The starting design was a 124-residue nanobody modelled against a DUF1801 domain-containing protein from a Deltaproteobacteria bacterium. It lay with all three complementarity-determining regions (CDRs) against the target. The effects on binding were predicted from computer-generated structures, and neither was measured. Numbering is sequential along each chain and follows no antibody scheme.

Target sequence: MPPEPVVDAWLTGLNHPQEAVIAAVRQLVLTADPRVSEGLKWNAGSFRHRDWFATFRVVGPKGPGPVQLVIHRGAKPQPDAPRPDDPAGLLRWQAPDRALITFADLAAVEAHATPLQDLVRAWLDGMPRPL

Starting nanobody sequence: QVKLEESGGGLVQAGGSLRLSCAASERISRLYFMAWFRQAPGAEREFVAVINWSGDDIYYADSVKGRFTISRDNAKVTVYLQMNNLKREDTAVYFCAVALAGTGPILESDVFYWGQGTQVTVSS

Predicted structure:
Amino acid sequence: MPPEPVVDAWLTGLNHPQEAVIAAVRQLVLTADPRVSEGLKWNAGSFRHRDWFATFRVVGPKGPGPVQLVIHRGAKPQPDAPRPDDPAGLLRWQAPDRALITFADLAAVEAHATPLQDLVRAWLDGMPRPL
Amino acid sequence: QVKLEESGGGLVQAGGSLRLSCAASERISRLYFMAWFRQAPGAEREFVAVINWSGDDIYYADSVKGRFTISRDNAKVTVYLQMNNLKREDTAVYFCAVALAGTGPILESDVFYWGQGTQVTVSS
């Protein structure tokens, strides 16, 4: 739950015009469930429970891009992974095990705070258990 | 506009090695990933390997893991694919790509720039 200094450094080092939006999303995911930890993976702030399950995507072709969070189940494809309920319609599916959430501004983050945290908890419940 | 130029393809016997190179015409943001894809005759293009700018995030398709090594030289803006113990099923056109990566394998929809491709043919 406590923020990692290396993720703080990544965020400030981006000089992203929507840094406040990224920070708000980060706080919501970190506080959604005690199972969540954070670190750097795939060039970005990422979140982990057993394996990596969410990664920021905030870069476009010409520099800073839209604030997006990739929801995934790690690097190895899992085509049969369960999909959680998404009553708020946050997820745009890119693959059977990978979806994208886009945050336009702080108002959007606030409006979707509870559904985002519910989605994170449901996603974690669907993560494969280690043997 | 970034151009990607692959080289190092050719004909090689099974069990042999090749090293592919892909040079970019200008610097690519260190926030992007460089990747290799391949397309065998009659098949869909498939992901092979990806590397981030620092080289600390690397992922390989299962079919090449342990045989292929991706690396990069940021001063030359070049990515390499060392291909060892080549098999007939490795025969394909190999494409260099620049993409955003979220989680390991790169989707084609994430690719910003494609190379022209270089042919690799593995004979028995």

CDR1 rested on the target's Trp42, Asn43 and Val59–Pro61 loop, while CDR2 met Lys41–Asn43 and Ala75. CDR3 reached His72 and Gln94, and its Asp110 formed salt bridges with the target's Arg57 and Arg98. Each change below was made in the nanobody and compared with the best design so far.

The first step, D57A in CDR2, had a marked consequence for complex formation: a large predicted loss. The nanobody's Asp57 had formed a salt bridge with the target's Lys41 and hydrogen bonds to the backbone of Trp42 and Asn43. An alanine side chain can do neither, but no reliable pose emerged to show what happened instead. Asp57 was kept.

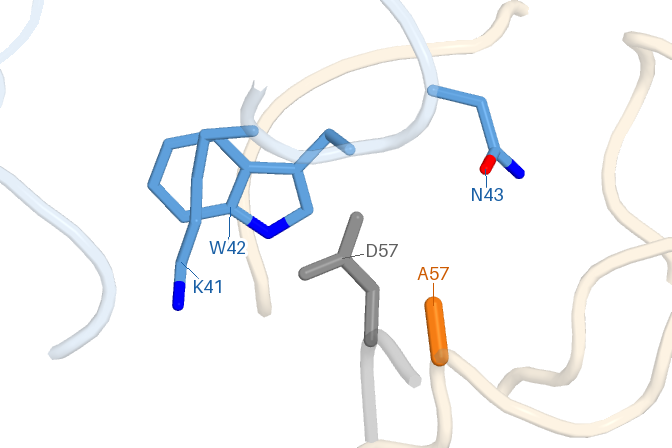
D57A beside the target's Lys41, Trp42 and Asn43, with the old side chain in gray, the new one in orange and target residues in blue. Here and below, any dashes link polar atoms that lie close in one sampled model; a bond that most other predictions lack is treated as absent in the text.

There was reason to expect that G102D, in CDR3, made binding stronger. Glycine had only grazed the target's Trp42 and Thr55. Aspartate packed against Thr55 and Val70, made a backbone hydrogen bond with Thr55, and formed salt bridges with Arg57 and Arg98. A short polar side chain apparently filled unused space beside the two arginines, and the change was carried forward.

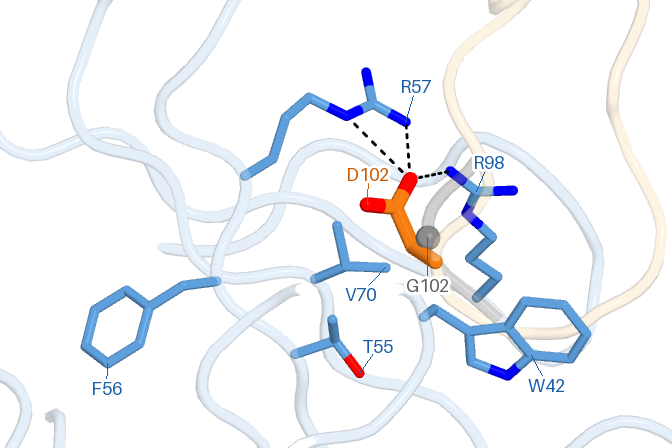
G102D with the target's Thr55, Arg57, Val70 and Arg98.

Modelling placed P105R, also in CDR3, level with the best design so far. Proline had rested on the target's Ala75. Arginine kept that contact and added packing on Pro77, a salt bridge with Asp97 and a backbone hydrogen bond with Arg98, while the nanobody's Tyr59 lost a hydrogen bond to Ala75. The additions may have been offset by the loss of proline's rigidity. Pro105 stayed.

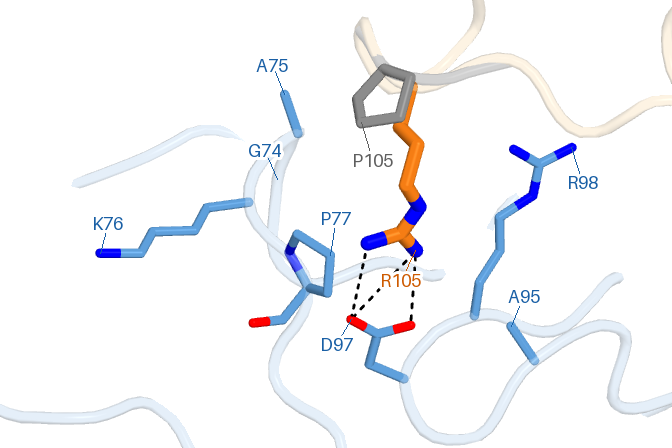
P105R with the target's Ala75, Pro77, Asp97 and Arg98.

For Y32L in CDR1, the predicted consequence was a gain. Tyrosine had packed on the target's Gly60 and Pro61 and hydrogen-bonded to their backbone, whereas leucine only brushed this loop. In CDR3, Ala101 gained contact with the target's Trp42 and Tyr113 with Pro61, although Leu100 left Val59. The smaller residue may have let CDR3 settle differently, since its own contacts did not explain the gain. Leu32 was adopted.

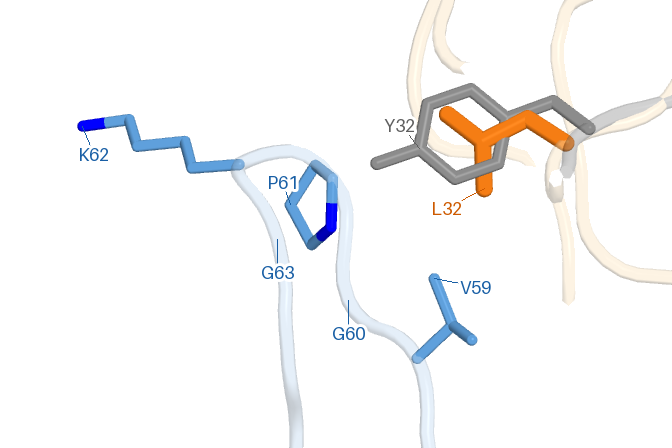
Y32L against the target loop from Val59 to Gly63.

L100N, in CDR3, was expected to strengthen binding. Like leucine, asparagine packed on the target's Arg57, and it also hydrogen-bonded to the backbone of Val59. The nanobody's Leu32 gained packing on that valine, while Ala101 lost contact with Trp42. The slightly more compact side chain may have fitted better, though the cause was uncertain. Asn100 was retained.

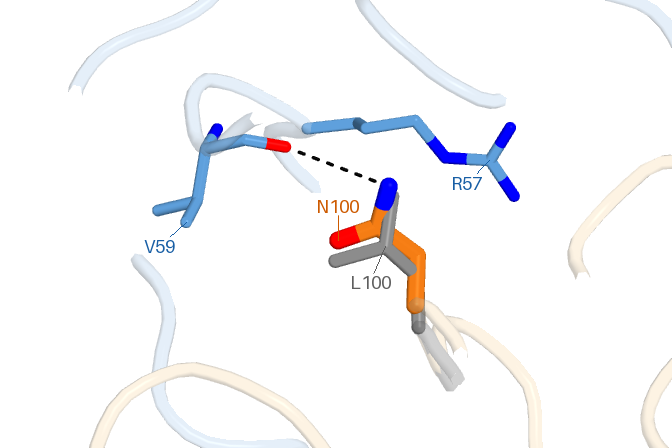
L100N beside the target's Arg57 and Val59.

P105R was then tried in this updated design, and the calculation put it on a par with the best design so far. Where proline had simply packed on the target's Ala75, arginine also hydrogen-bonded to its backbone, touched Pro77 and paired with Asp97. These contacts again brought no net benefit, so proline remained.

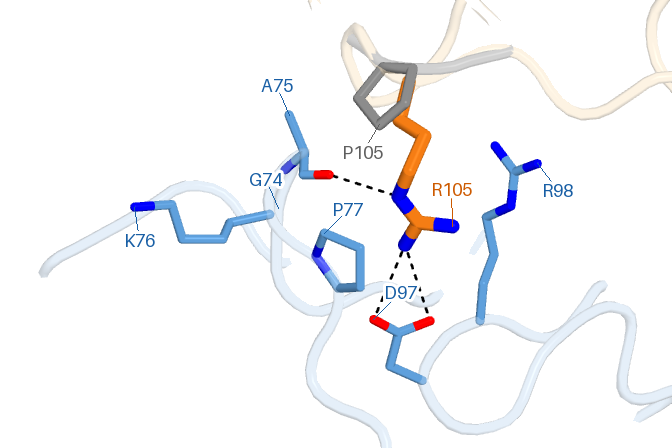
P105R near the target's Ala75, Pro77 and Asp97.

D57N made no appreciable difference to predicted complex formation. Asparagine gave up the salt bridge with the target's Lys41 but preserved the packing on Trp42 and the hydrogen bond to its backbone. This suggested that shape and hydrogen bonding mattered more here than charge. The design kept Asp57 at this step.

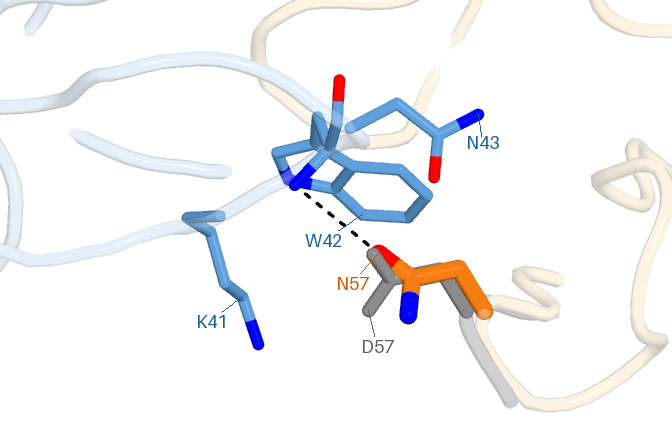
D57N with the target's Lys41, Trp42 and Asn43.

D102N was expected to leave binding neither stronger nor weaker. Asparagine still packed on the target's Thr55 and Val70, replaced the salt bridge to Arg57 with a hydrogen bond, and added a backbone hydrogen bond with His72. The earlier gain over glycine therefore probably came from occupying the site with a short polar group, charged or not. Asp102 stayed.

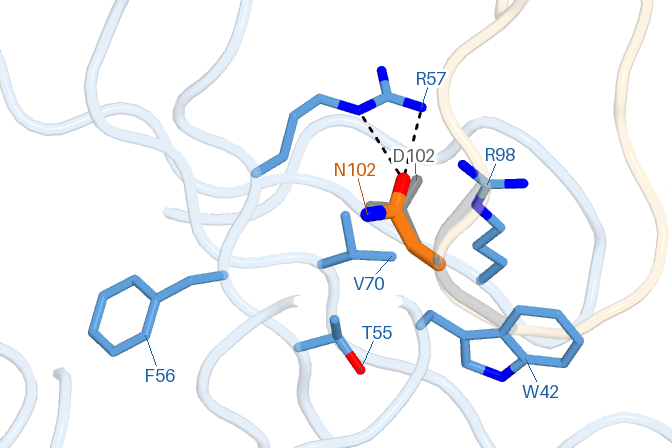
D102N among the target's Thr55, Arg57, Val70 and Arg98.

The calculation placed D57W far below the best design so far. Tryptophan packed on the target's Trp42 but lost aspartate's hydrogen bond there and its salt bridge with Lys41. The nanobody's Val50 and Tyr59 also came away from Trp42, and Asn52 lost its hydrogen bond to Asn43. The bulky ring seemed to unseat its CDR2 neighbours, and it was discarded.

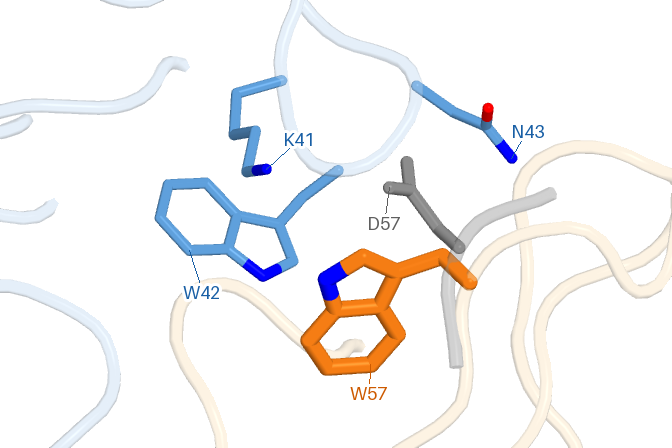
D57W beside the target's Lys41, Trp42 and Asn43.

For N100Y, the predicted consequence was a loss. Tyrosine kept both the packing on the target's Arg57 and the hydrogen bond to the Val59 backbone. However, the nanobody's Leu32 shifted from Val59 to Gly60, and Phe112 lost contact with Gly60. The ring probably crowded the residues that shared this target loop. Asn100 remained.

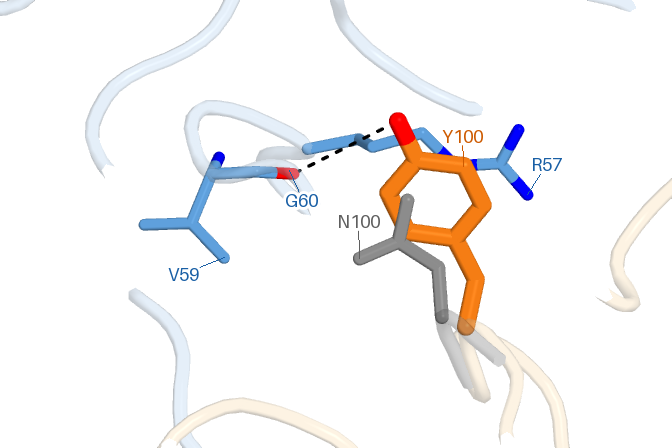
N100Y with the target's Arg57, Val59 and Gly60.

L31R in CDR1 was next combined with N52D and D57N in CDR2, and together they were expected to make binding stronger. Arg31 kept leucine's packing on the target's Val59 and reached a helix, touching Leu14 and hydrogen-bonding to the Gly13 backbone. Asp52 preserved the hydrogen bond to Asn43. Asn57 stayed on Trp42 but exchanged its bonds to Lys41 and the Trp42 backbone for one to Asn43. Elsewhere, Ala101 regained Trp42, Phe33 left Asn43, and Asp102 lost its hydrogen bond with Thr55.

Arginine's longer reach offered one plausible explanation, and D57N alone had been neutral, but no single change could be credited. All three were carried forward.

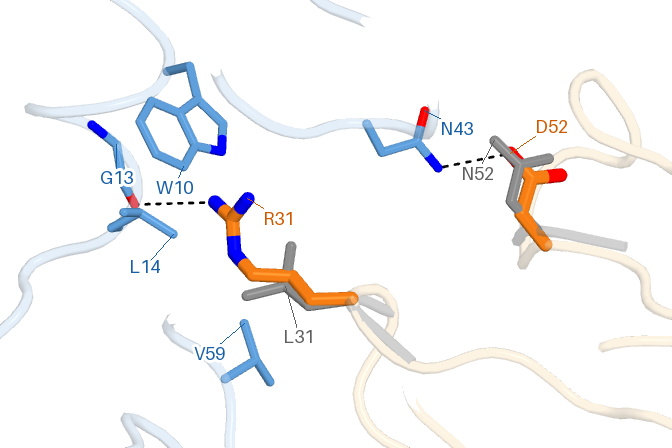
L31R and N52D with the target's Gly13, Leu14, Asn43 and Val59.

Modelling ranked N57E alongside the best design so far. In place of asparagine's hydrogen bond to the target's Asn43, glutamate restored the Lys41 salt bridge and the bond to the Trp42 backbone. The nanobody's Phe33 and Asp52 gained packing on Asn43 and Asp102 recovered its bond with Thr55, while Ala101 left Trp42. The two polar arrangements appeared interchangeable, and Asn57 was kept.

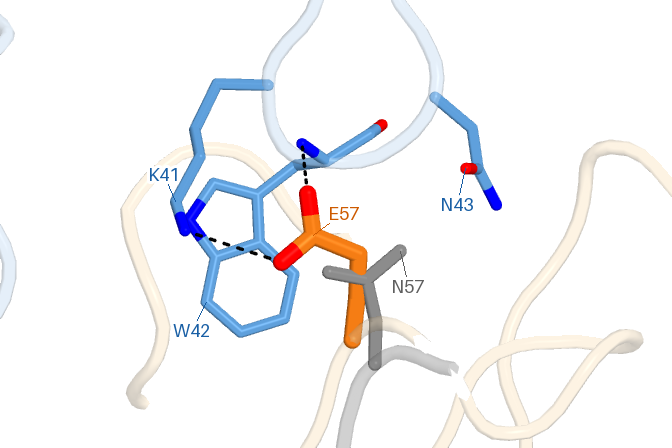
N57E with the target's Lys41, Trp42 and Asn43.

I58V, in CDR2, had no evident consequence for predicted complex formation. Both side chains lay at the edge of the interface, scarcely reaching the target's Trp42, so removing one carbon presumably mattered little. The nanobody's Ala101 lost its Trp42 contact without apparent cost. Ile58 was left in place.

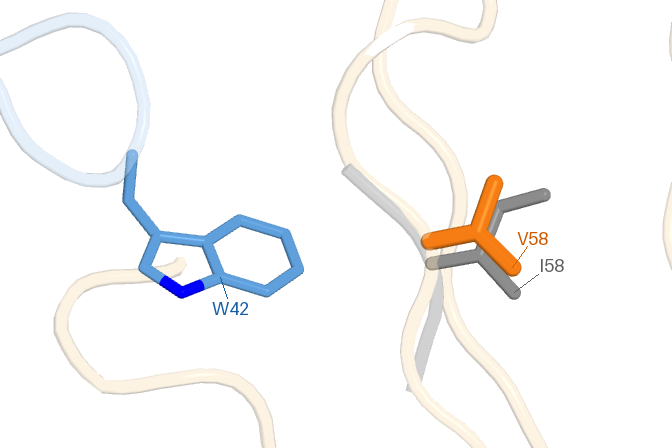
I58V near the target's Trp42.

There was reason to expect that A101M, in CDR3, made binding much weaker. Methionine packed on the target's Trp42 as alanine had, but the nanobody's Val50 and Asn57 lost that ring, and Tyr59 lost Ala75. New contacts from Phe33 and Asp102 did not compensate. The longer side chain probably took space around Trp42 that CDR2 needed, and Ala101 was retained.

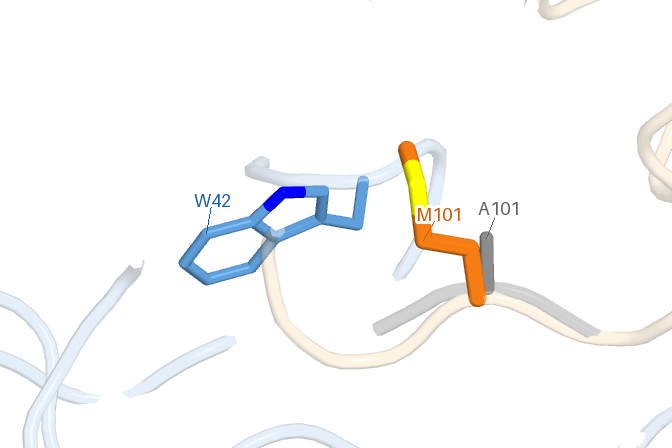
A101M against the target's Trp42.

The calculation put N100V level with the best design so far. Valine packed on the target's Arg57 but could not make asparagine's hydrogen bond to the Val59 backbone. Since tyrosine had made that bond and fared worse, compactness was a better explanation than hydrogen bonding for the preferences at this position. Asn100 stayed.

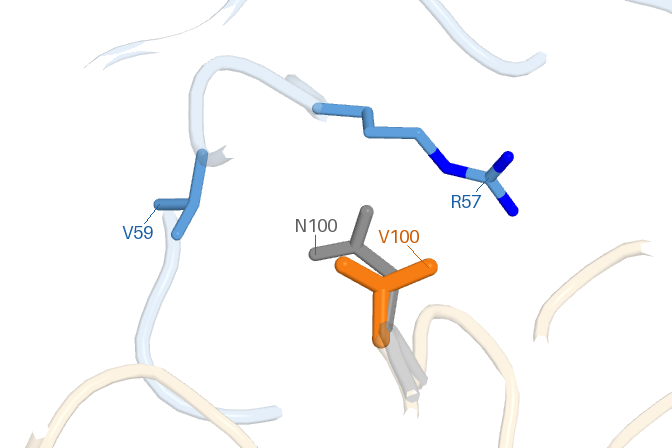
N100V beside the target's Arg57 and Val59.

For T103W in CDR3, the predicted consequence was a loss. Threonine had packed on the target's His72 and Gly74. Tryptophan left His72 and spread across the target's Lys41, Trp42, Asp51, Trp52, Gly74 and Ala75, while the nanobody's Asn57 lost its hydrogen bond to Asn43. The broader contact apparently came at the expense of the existing fit, and Thr103 was kept.

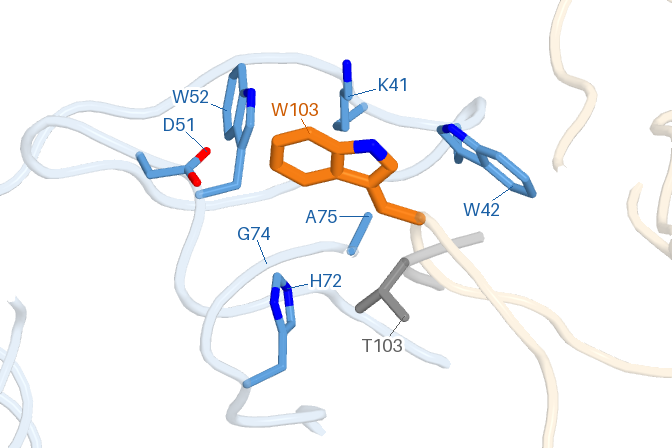
T103W with the target's Lys41, Trp42, Asp51, Trp52, His72, Gly74 and Ala75.

The best design overall carried L31R, Y32L, N52D, D57N, L100N and G102D. It was predicted to bind far better than the starting nanobody, and its interface was modelled with confidence.

Final nanobody sequence: QVKLEESGGGLVQAGGSLRLSCAASERISRRLFMAWFRQAPGAEREFVAVIDWSGDNIYYADSVKGRFTISRDNAKVTVYLQMNNLKREDTAVYFCAVANADTGPILESDVFYWGQGTQVTVSS

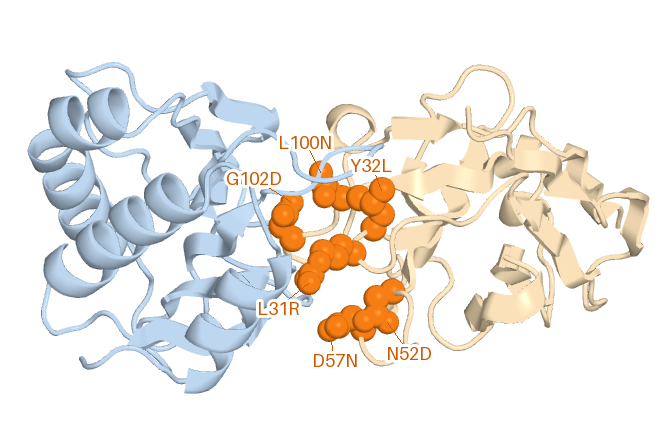
The whole final complex, with the target in pale blue, the nanobody in pale orange and side chains that differ from the start as orange spheres.

The predictions favored a binder that surrounded the target's Trp42 without crowding it, using Phe33, Val50, Tyr59 and a small residue at 101. Position 57 needed a medium-sized polar side chain (Asp, Asn or Glu) able to hydrogen-bond with the target's Trp42 or Asn43. Beside the target's Arg57 and Arg98, Asp or Asn suited position 102, alongside the unvaried Leu107 and Asp110. Along the target's Val59–Pro61 loop, leucine was preferred to tyrosine at binder position 32, and compact Asn or Val suited position 100. Arg31 and Asp52 were supported only in combination with Asn57.

The changes to avoid were alanine at binder position 57 and bulky residues at 57, 100, 101 or 103. Extra salt bridges from positions 57 and 105 brought no predicted advantage, and added contacts were a poor trade when they displaced their neighbours.